# Side-chain replacements in a minibinder against a DksA C4-type domain-containing protein

The target is a DksA C4-type domain-containing protein from Bacillota.

Target sequence, possibly a single domain of the protein: MKERFEKQLQSDFPFMQQNRDKKERNIYRKWGCECSSGWFELIYELCQRITNRYAEEGIPANEIDLEILQIKEKFGTLRFYYKFKGVSGELQAIDFLGVASLRFEPQNCEDNEAKKKLRHDISELVRGYEKRSAHICEYCGERGMFRMDMPWKKTLCDDCYNAYLRKYEEKTKS

Starting binder sequence: GIEEVRDLMRRVLANPGDLALIDEALDAGFAFLESAPPEMREERSEASDSVVFLTHLYDYVEKRQ

All structures and changes in binding described here come from computation, not from measurement.

## Helices 2 and 3 and the target's basic side chains

Q: What does D27E, a longer acid on the binder's helix 2, do?

A: Predicted binding is about the same, so the starting design remains the incumbent, the best design so far and the basis for the next. Binder Asp27 forms a salt bridge with target Arg25, whereas Glu27 only grazes it. This particular bridge may add little, perhaps because binder Asp23 also pairs with that arginine.

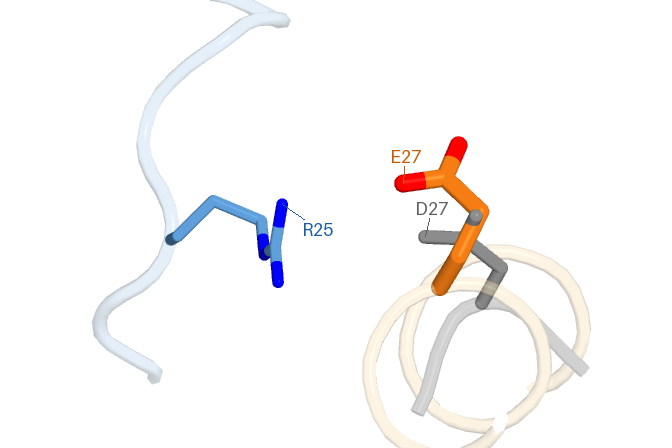
D27E beside target Arg25, with the old side chain in gray, the new one in orange and the target in blue. Dashes in these pictures mark polar contacts in a single prediction; the discussion ignores those that don't recur across predictions.

Q: How does F30H, in the same helix, compare?

A: It is predicted to weaken binding and is dropped. Binder Phe30 lies against target Arg25, Asn26, Ile27 and Trp31. The histidine design cannot be placed reliably on the target, so its contacts are unknown. A smaller, more polar ring plausibly makes a poorer partner for the nonpolar isoleucine and tryptophan.

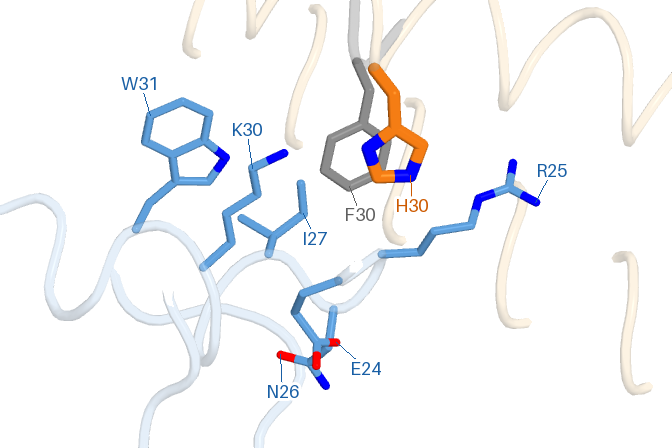
F30H with target Arg25, Asn26, Ile27 and Trp31.

Q: What follows from D49E on helix 3?

A: Predicted binding hardly moves, and the incumbent stays. Binder Asp49 forms salt bridges with target Lys72 and Lys74. Glu49 keeps these, rests against target Lys72 and Tyr81, and hydrogen-bonds to that tyrosine. Elsewhere, binder Phe53 and Tyr60 gain contacts while binder Leu13 leaves target Phe96. Added contacts need not add up to a better design.

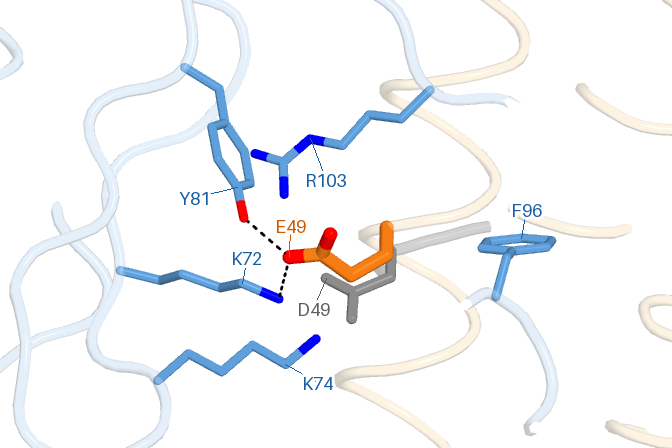
D49E with target Lys72, Lys74 and Tyr81.

Q: How does F30H+F53M+H56Y+D59V fare?

A: It is a far poorer predicted binder, with no dependable model of the complex. In the incumbent, binder Phe53 touches target Leu91, His56 touches target Leu69, and Asp59 pairs with target Lys83, which valine has no charge to do. The loss exceeds that of F30H alone, suggesting that the helix 3 replacements add harm, though none can be singled out.

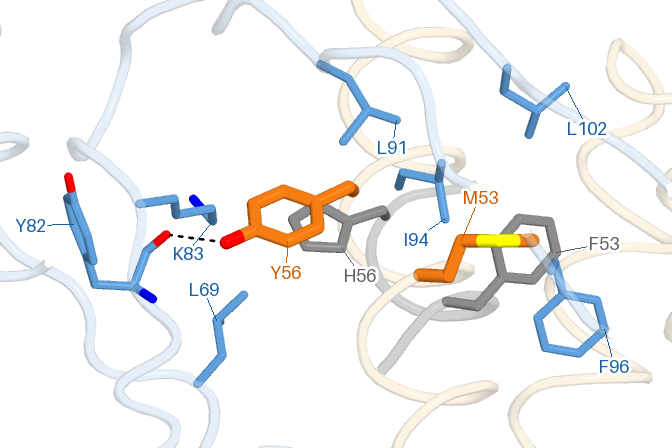
H56Y and F53M with target Leu69, Lys83 and Leu91.

Q: Does R41Y change anything?

A: The design is predicted to bind about as well as the incumbent, which is kept. Binder Arg41 leans on target Trp152 but sits near the like charge of target Lys154. Tyr41 preserves the tryptophan contact without the charge, so any repulsion there seems to cost little.

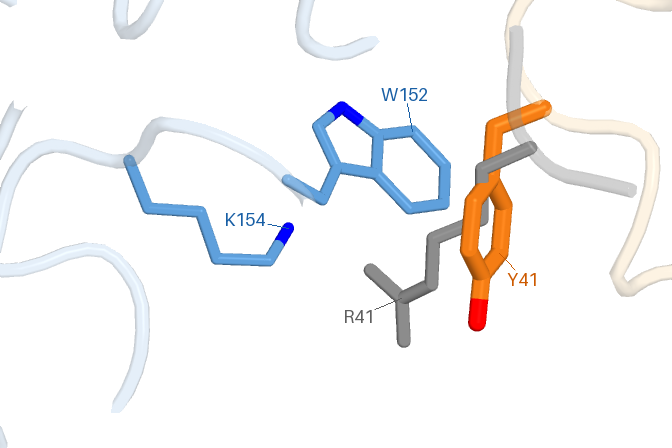
R41Y with target Trp152 and Lys154.

Q: What is the effect of E34V+E42M+S48N+Y60F?

A: The set is predicted to weaken binding greatly and is discarded. In the incumbent, binder Glu34 pairs with target Lys30, Glu42 rests on target Trp152, Ser48 hydrogen-bonds to target Gln70 and Lys72, and Tyr60 brushes target Ser88. Removing acids from a face that meets several lysines could hurt, as could a larger residue at position 48, but no trustworthy structure is available to check either idea.

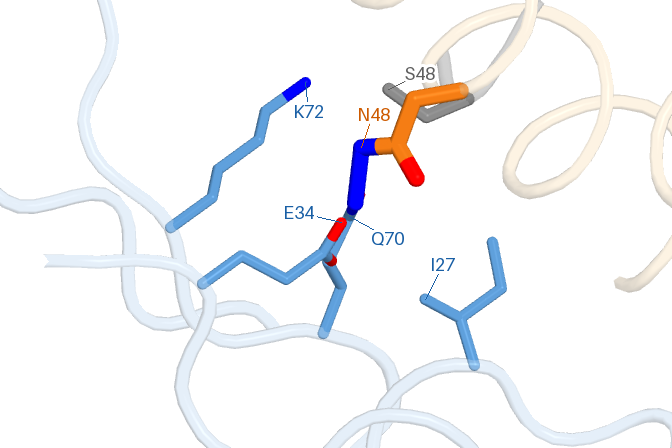
S48N with target Ile27, Gln70 and Lys72.

## The target's Arg25 to Trp31 patch and the binder's C-terminal end

Q: Where does F30N+R41K+F53M+L57K rank?

A: It is a poorer predicted binder than the incumbent, and its placement is uncertain. Asparagine offers target Ile27 and Trp31 much less nonpolar surface than binder Phe30 does, a possible cause. However, the side chains facing target Trp152 and Leu91 also change, and binder Leu57, which has no stable target contact, gives way to a charged residue.

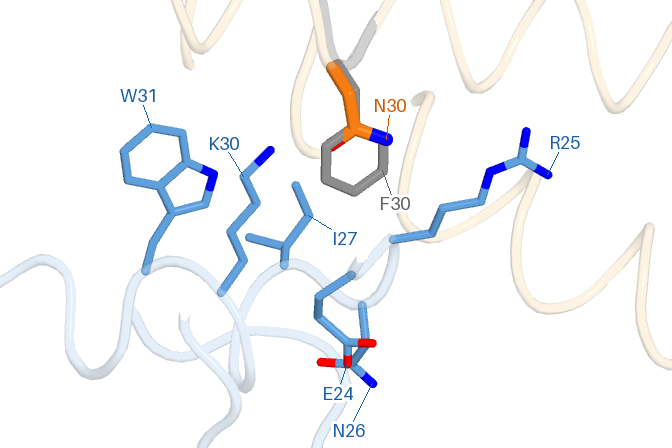
F30N with target Arg25, Asn26, Ile27 and Trp31.

Q: What about D23Y+F30Y+R41H+H56N?

A: Binding is predicted to weaken, so the incumbent stands. Binder Tyr30 still covers target Arg25, Ile27 and Trp31 and hydrogen-bonds to the backbone of target Asn26. His41 stays on target Trp152, while position 56 shifts from target Leu69 to Phe104. Target Arg25 loses its salt bridge to binder position 23 and its packing with binder Leu26. That looser hold may contribute, though the replacements are not separated.

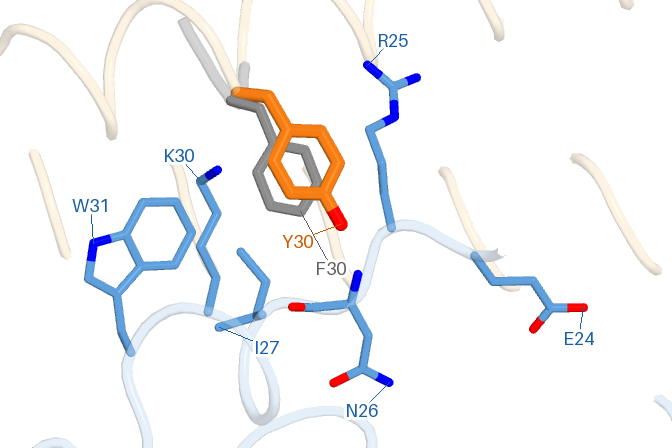
F30Y with target Arg25, Asn26, Ile27 and Trp31.

Q: What happens when D59S removes an acid late in helix 3?

A: No real change in binding is predicted, and Asp59 is retained. The binder's aspartate forms a salt bridge with target Lys83, which the short, neutral serine scarcely reaches. Salt bridges often yield little net benefit because water competes for the charges, and that may apply here.

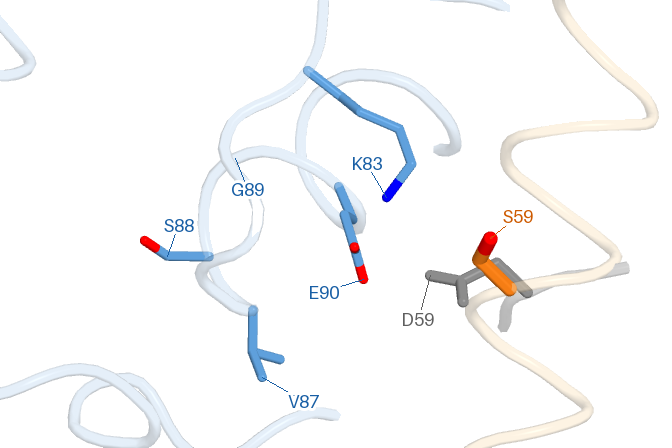
D59S with target Lys83, Ser88 and Gly89.

Q: How does the binder respond to F30E?

A: This replacement is predicted to weaken binding sharply and is not kept. No reliable bound arrangement emerges to compare with the packing of binder Phe30 on target Ile27 and Trp31. Burying a charge against such residues is costly, which probably outweighs any attraction to nearby target Arg25 and Lys30. It would also explain why glutamate fares worse than histidine.

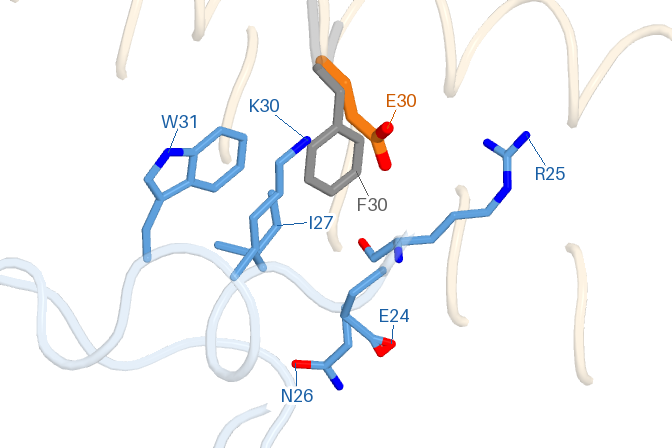
F30E with target Arg25, Ile27, Lys30 and Trp31.

Q: What does Y60K do?

A: It leaves predicted binding about level, and the incumbent is unchanged. Binder Tyr60 and Lys60 each make only glancing contact with target Ser88, while binder Val52 picks up target Ile94 in the new design. Tolerance of such different side chains suggests that position 60 is peripheral.

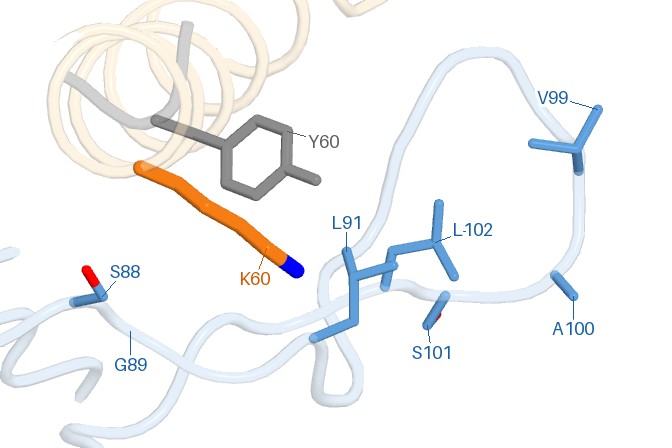
Y60K with target Ser88, Gly89 and Leu91.

## The nonpolar face and the loop after helix 1

Q: How does F30D+L33V+E34D+D59F compare with the incumbent?

A: It is a much poorer predicted binder and cannot be positioned with confidence. Binder Phe30, Leu33 and Glu34 together cover target Ile27, Lys30 and Trp31. All become shorter, position 30 gains a charge, and Phe59 cannot form a salt bridge with target Lys83. The result resembles that of F30E, but Asp30 cannot be blamed alone.

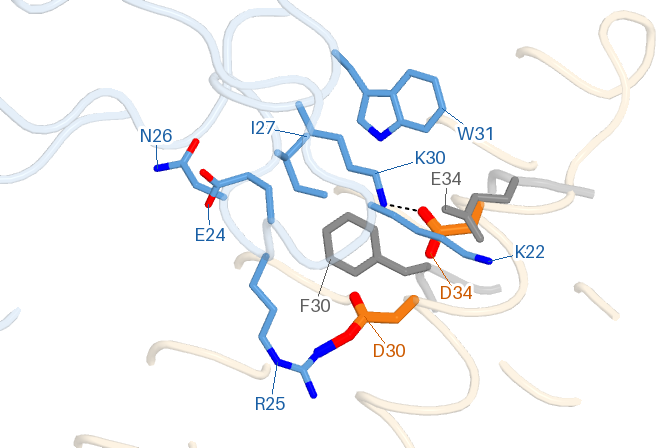
F30D and E34D with target Ile27, Lys30 and Trp31.

Q: What comes of L26Q+V52K+F53N+L57M?

A: Binding is predicted to weaken greatly, and the design is set aside. In the incumbent, binder Leu26 lies on target Arg25, Val52 on target Leu69 and Tyr81, and Phe53 on target Leu91. Making these side chains polar or charged likely spoils hydrophobic packing, although the new complex is too uncertain to show it.

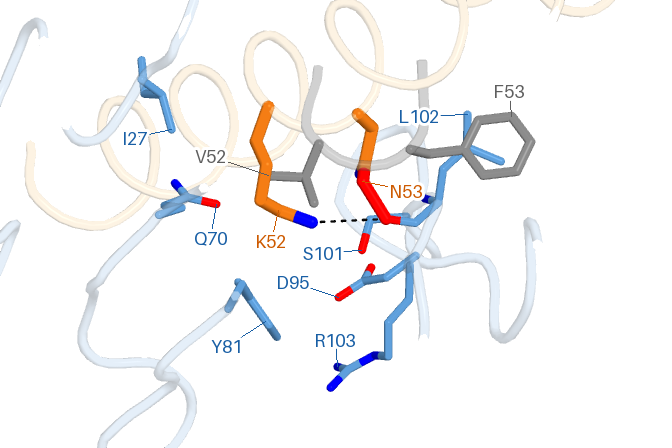
F53N and V52K with target Ile27, Gln70, Tyr81 and Leu102.

Q: And D23N+F30L+L33K+D59N?

A: This is a poorer predicted binder, so the incumbent remains. Binder Asn23 holds target Arg25 by a hydrogen bond in place of a salt bridge, and Asn59 hardly meets target Lys83. Leu30 keeps target Arg25 and Trp31 but loses Asn26 and Ile27. Lys33 preserves the leucine's contacts and pairs with the target's Glu34, while the binder's own Glu34 stops packing against target Lys30 and Trp31. The scattered losses may outweigh the new charge pair.

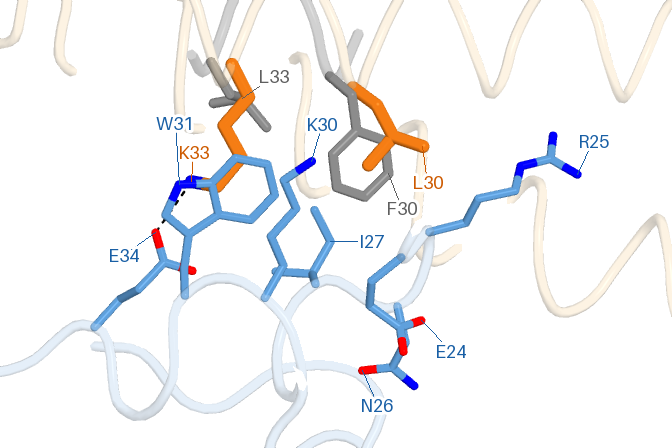
F30L and L33K with target Arg25, Ile27, Trp31 and Glu34.

Q: Does G17F, in the binder's loop, matter?

A: Predicted binding is essentially unchanged, and Gly17 stays. Neither residue makes lasting contact with the target, although binder Tyr60 now meets target Phe104. A large hydrophobic side chain presumably offers little without a surface to rest on.

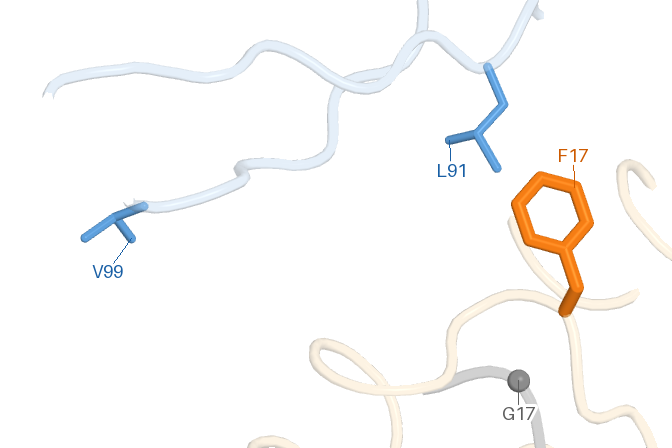
G17F with target Leu91 and Val99.

## Around target Ile27, Trp31 and Gln70

Q: What is the result of F30M?

A: It is predicted to strengthen binding, and this design becomes the incumbent. Like the phenylalanine, binder Met30 packs against target Arg25, Ile27 and Trp31, though it gives up Asn26. Binder Asp23 gains a backbone hydrogen bond with target Arg25. Methionine is nonpolar, unlike histidine and glutamate, and its flexibility may let it fit the patch better than a rigid ring.

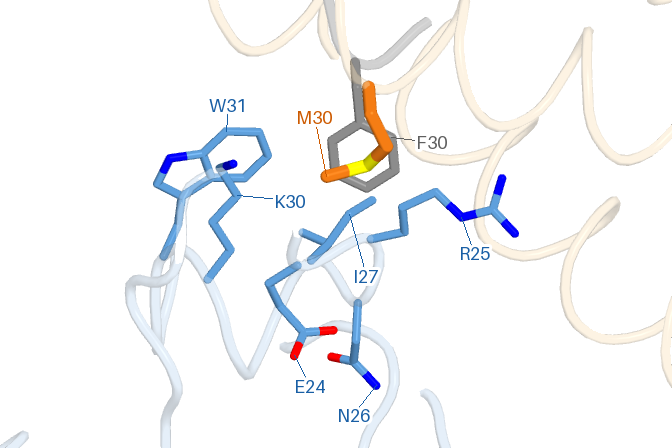
F30M with target Arg25, Ile27 and Trp31.

Q: With Met30 in place, what does E4R+E34I+S48G+K63A do?

A: It gives a better predicted binder, and the whole set passes into the new incumbent. Binder position 34 trades a salt bridge with target Lys30 for nonpolar contact with target Trp31. Gly48 gives up serine's hydrogen bonds to target Gln70 and Lys72, but binder Ser45 gains a backbone hydrogen bond with that lysine, perhaps because the helix can approach more closely.

Binder Met30 also gains contact with target Lys30, and Glu42 with target Trp152. Arg4, like the glutamate before it, has no steady partner on the target, and position 63 leaves target Gly86 to skim Ser88. No single replacement can be credited.

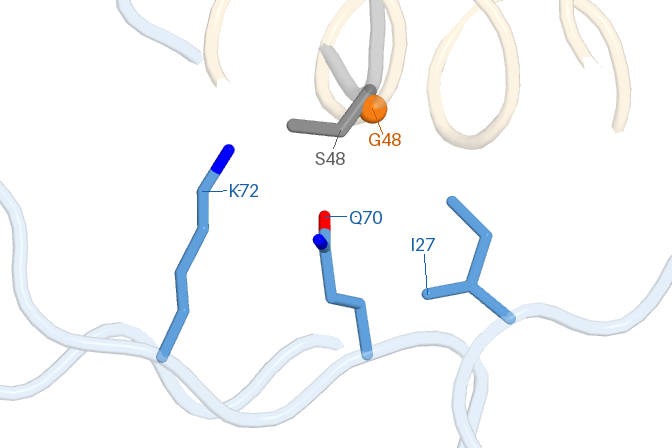
S48G with target Ile27, Gln70 and Lys72.

Q: How does L33W fare on this incumbent?

A: It is predicted to weaken binding substantially, so Leu33 stays. Binder Trp33 touches target Ile27 and Trp31, as leucine does, and also reaches the target's Glu34, which now pairs with binder Arg44. However, binder Met30 and Ile34 both lose target Trp31, shifting to target Ile27 and Lys30 respectively. The bulky ring appears to crowd its neighbors off the target's tryptophan.

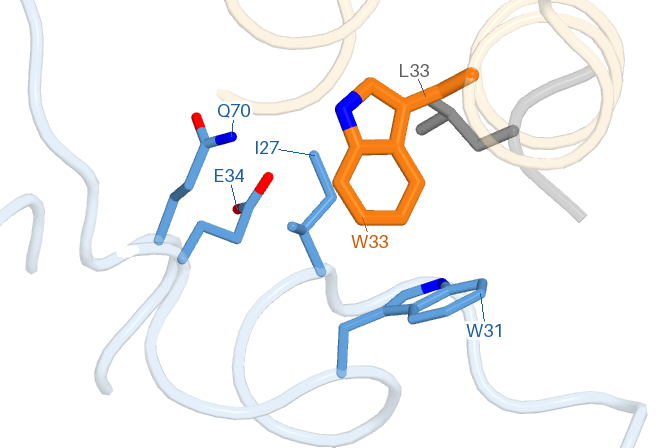
L33W with target Ile27, Trp31 and Glu34.

Q: What does V52N do in the middle of helix 3?

A: The design is a far poorer predicted binder, and Val52 is kept. The binder's valine nestles against target Leu69, Tyr81 and Ile94. Asn52 exchanges that packing for a hydrogen bond to target Gln70. A polar bond seems to be poor compensation for leaving this hydrophobic cluster.

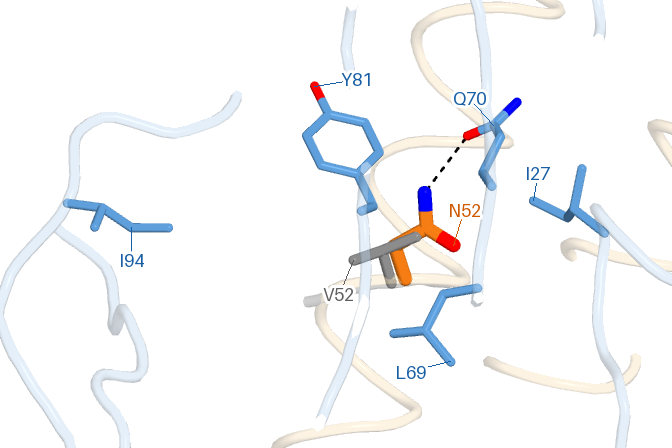
V52N with target Leu69, Gln70, Tyr81 and Ile94.

## The interface as a whole

The highest-ranked variant carries E4R+F30M+E34I+S48G+K63A and is a far better predicted binder than the starting design.

Its sequence: GIERVRDLMRRVLANPGDLALIDEALDAGMAFLISAPPEMREERSEAGDSVVFLTHLYDYVEARQ

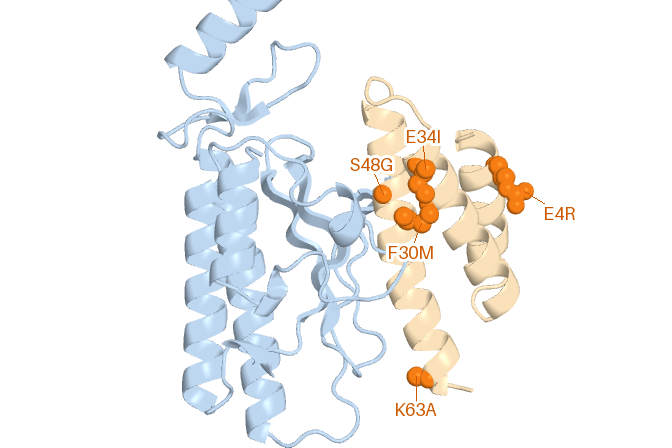
The whole final complex, with the target in pale blue, the binder in pale orange and side chains that differ from the start as orange spheres.

The predictions favor a binder that covers two nonpolar areas of the target. On helix 2, binder Met30, Leu33 and Ile34 meet the patch around target Ile27 and Trp31. Position 30 does best with flexible, nonpolar methionine, and position 33 prefers leucine to tryptophan. On helix 3, a compact hydrophobic residue at position 52 suits target Leu69, Tyr81 and Ile94, with binder Phe53, His56 and Leu57 extending the modelled contact to target Phe104. Ile34 and Gly48 are supported only as members of a set.

Around this core, binder acids at positions 23, 27, 49 and 59 pair with target Arg25, Lys72, Lys74 and Lys83. Predicted binding is indifferent to acid length at 27 and 49, to serine at 59, and to the single replacements tried at 17, 41 and 60. The predictions favor avoiding polar or acidic residues at 30, excess bulk at 33 and a polar side chain at 52, even where the replacement offers a new contact.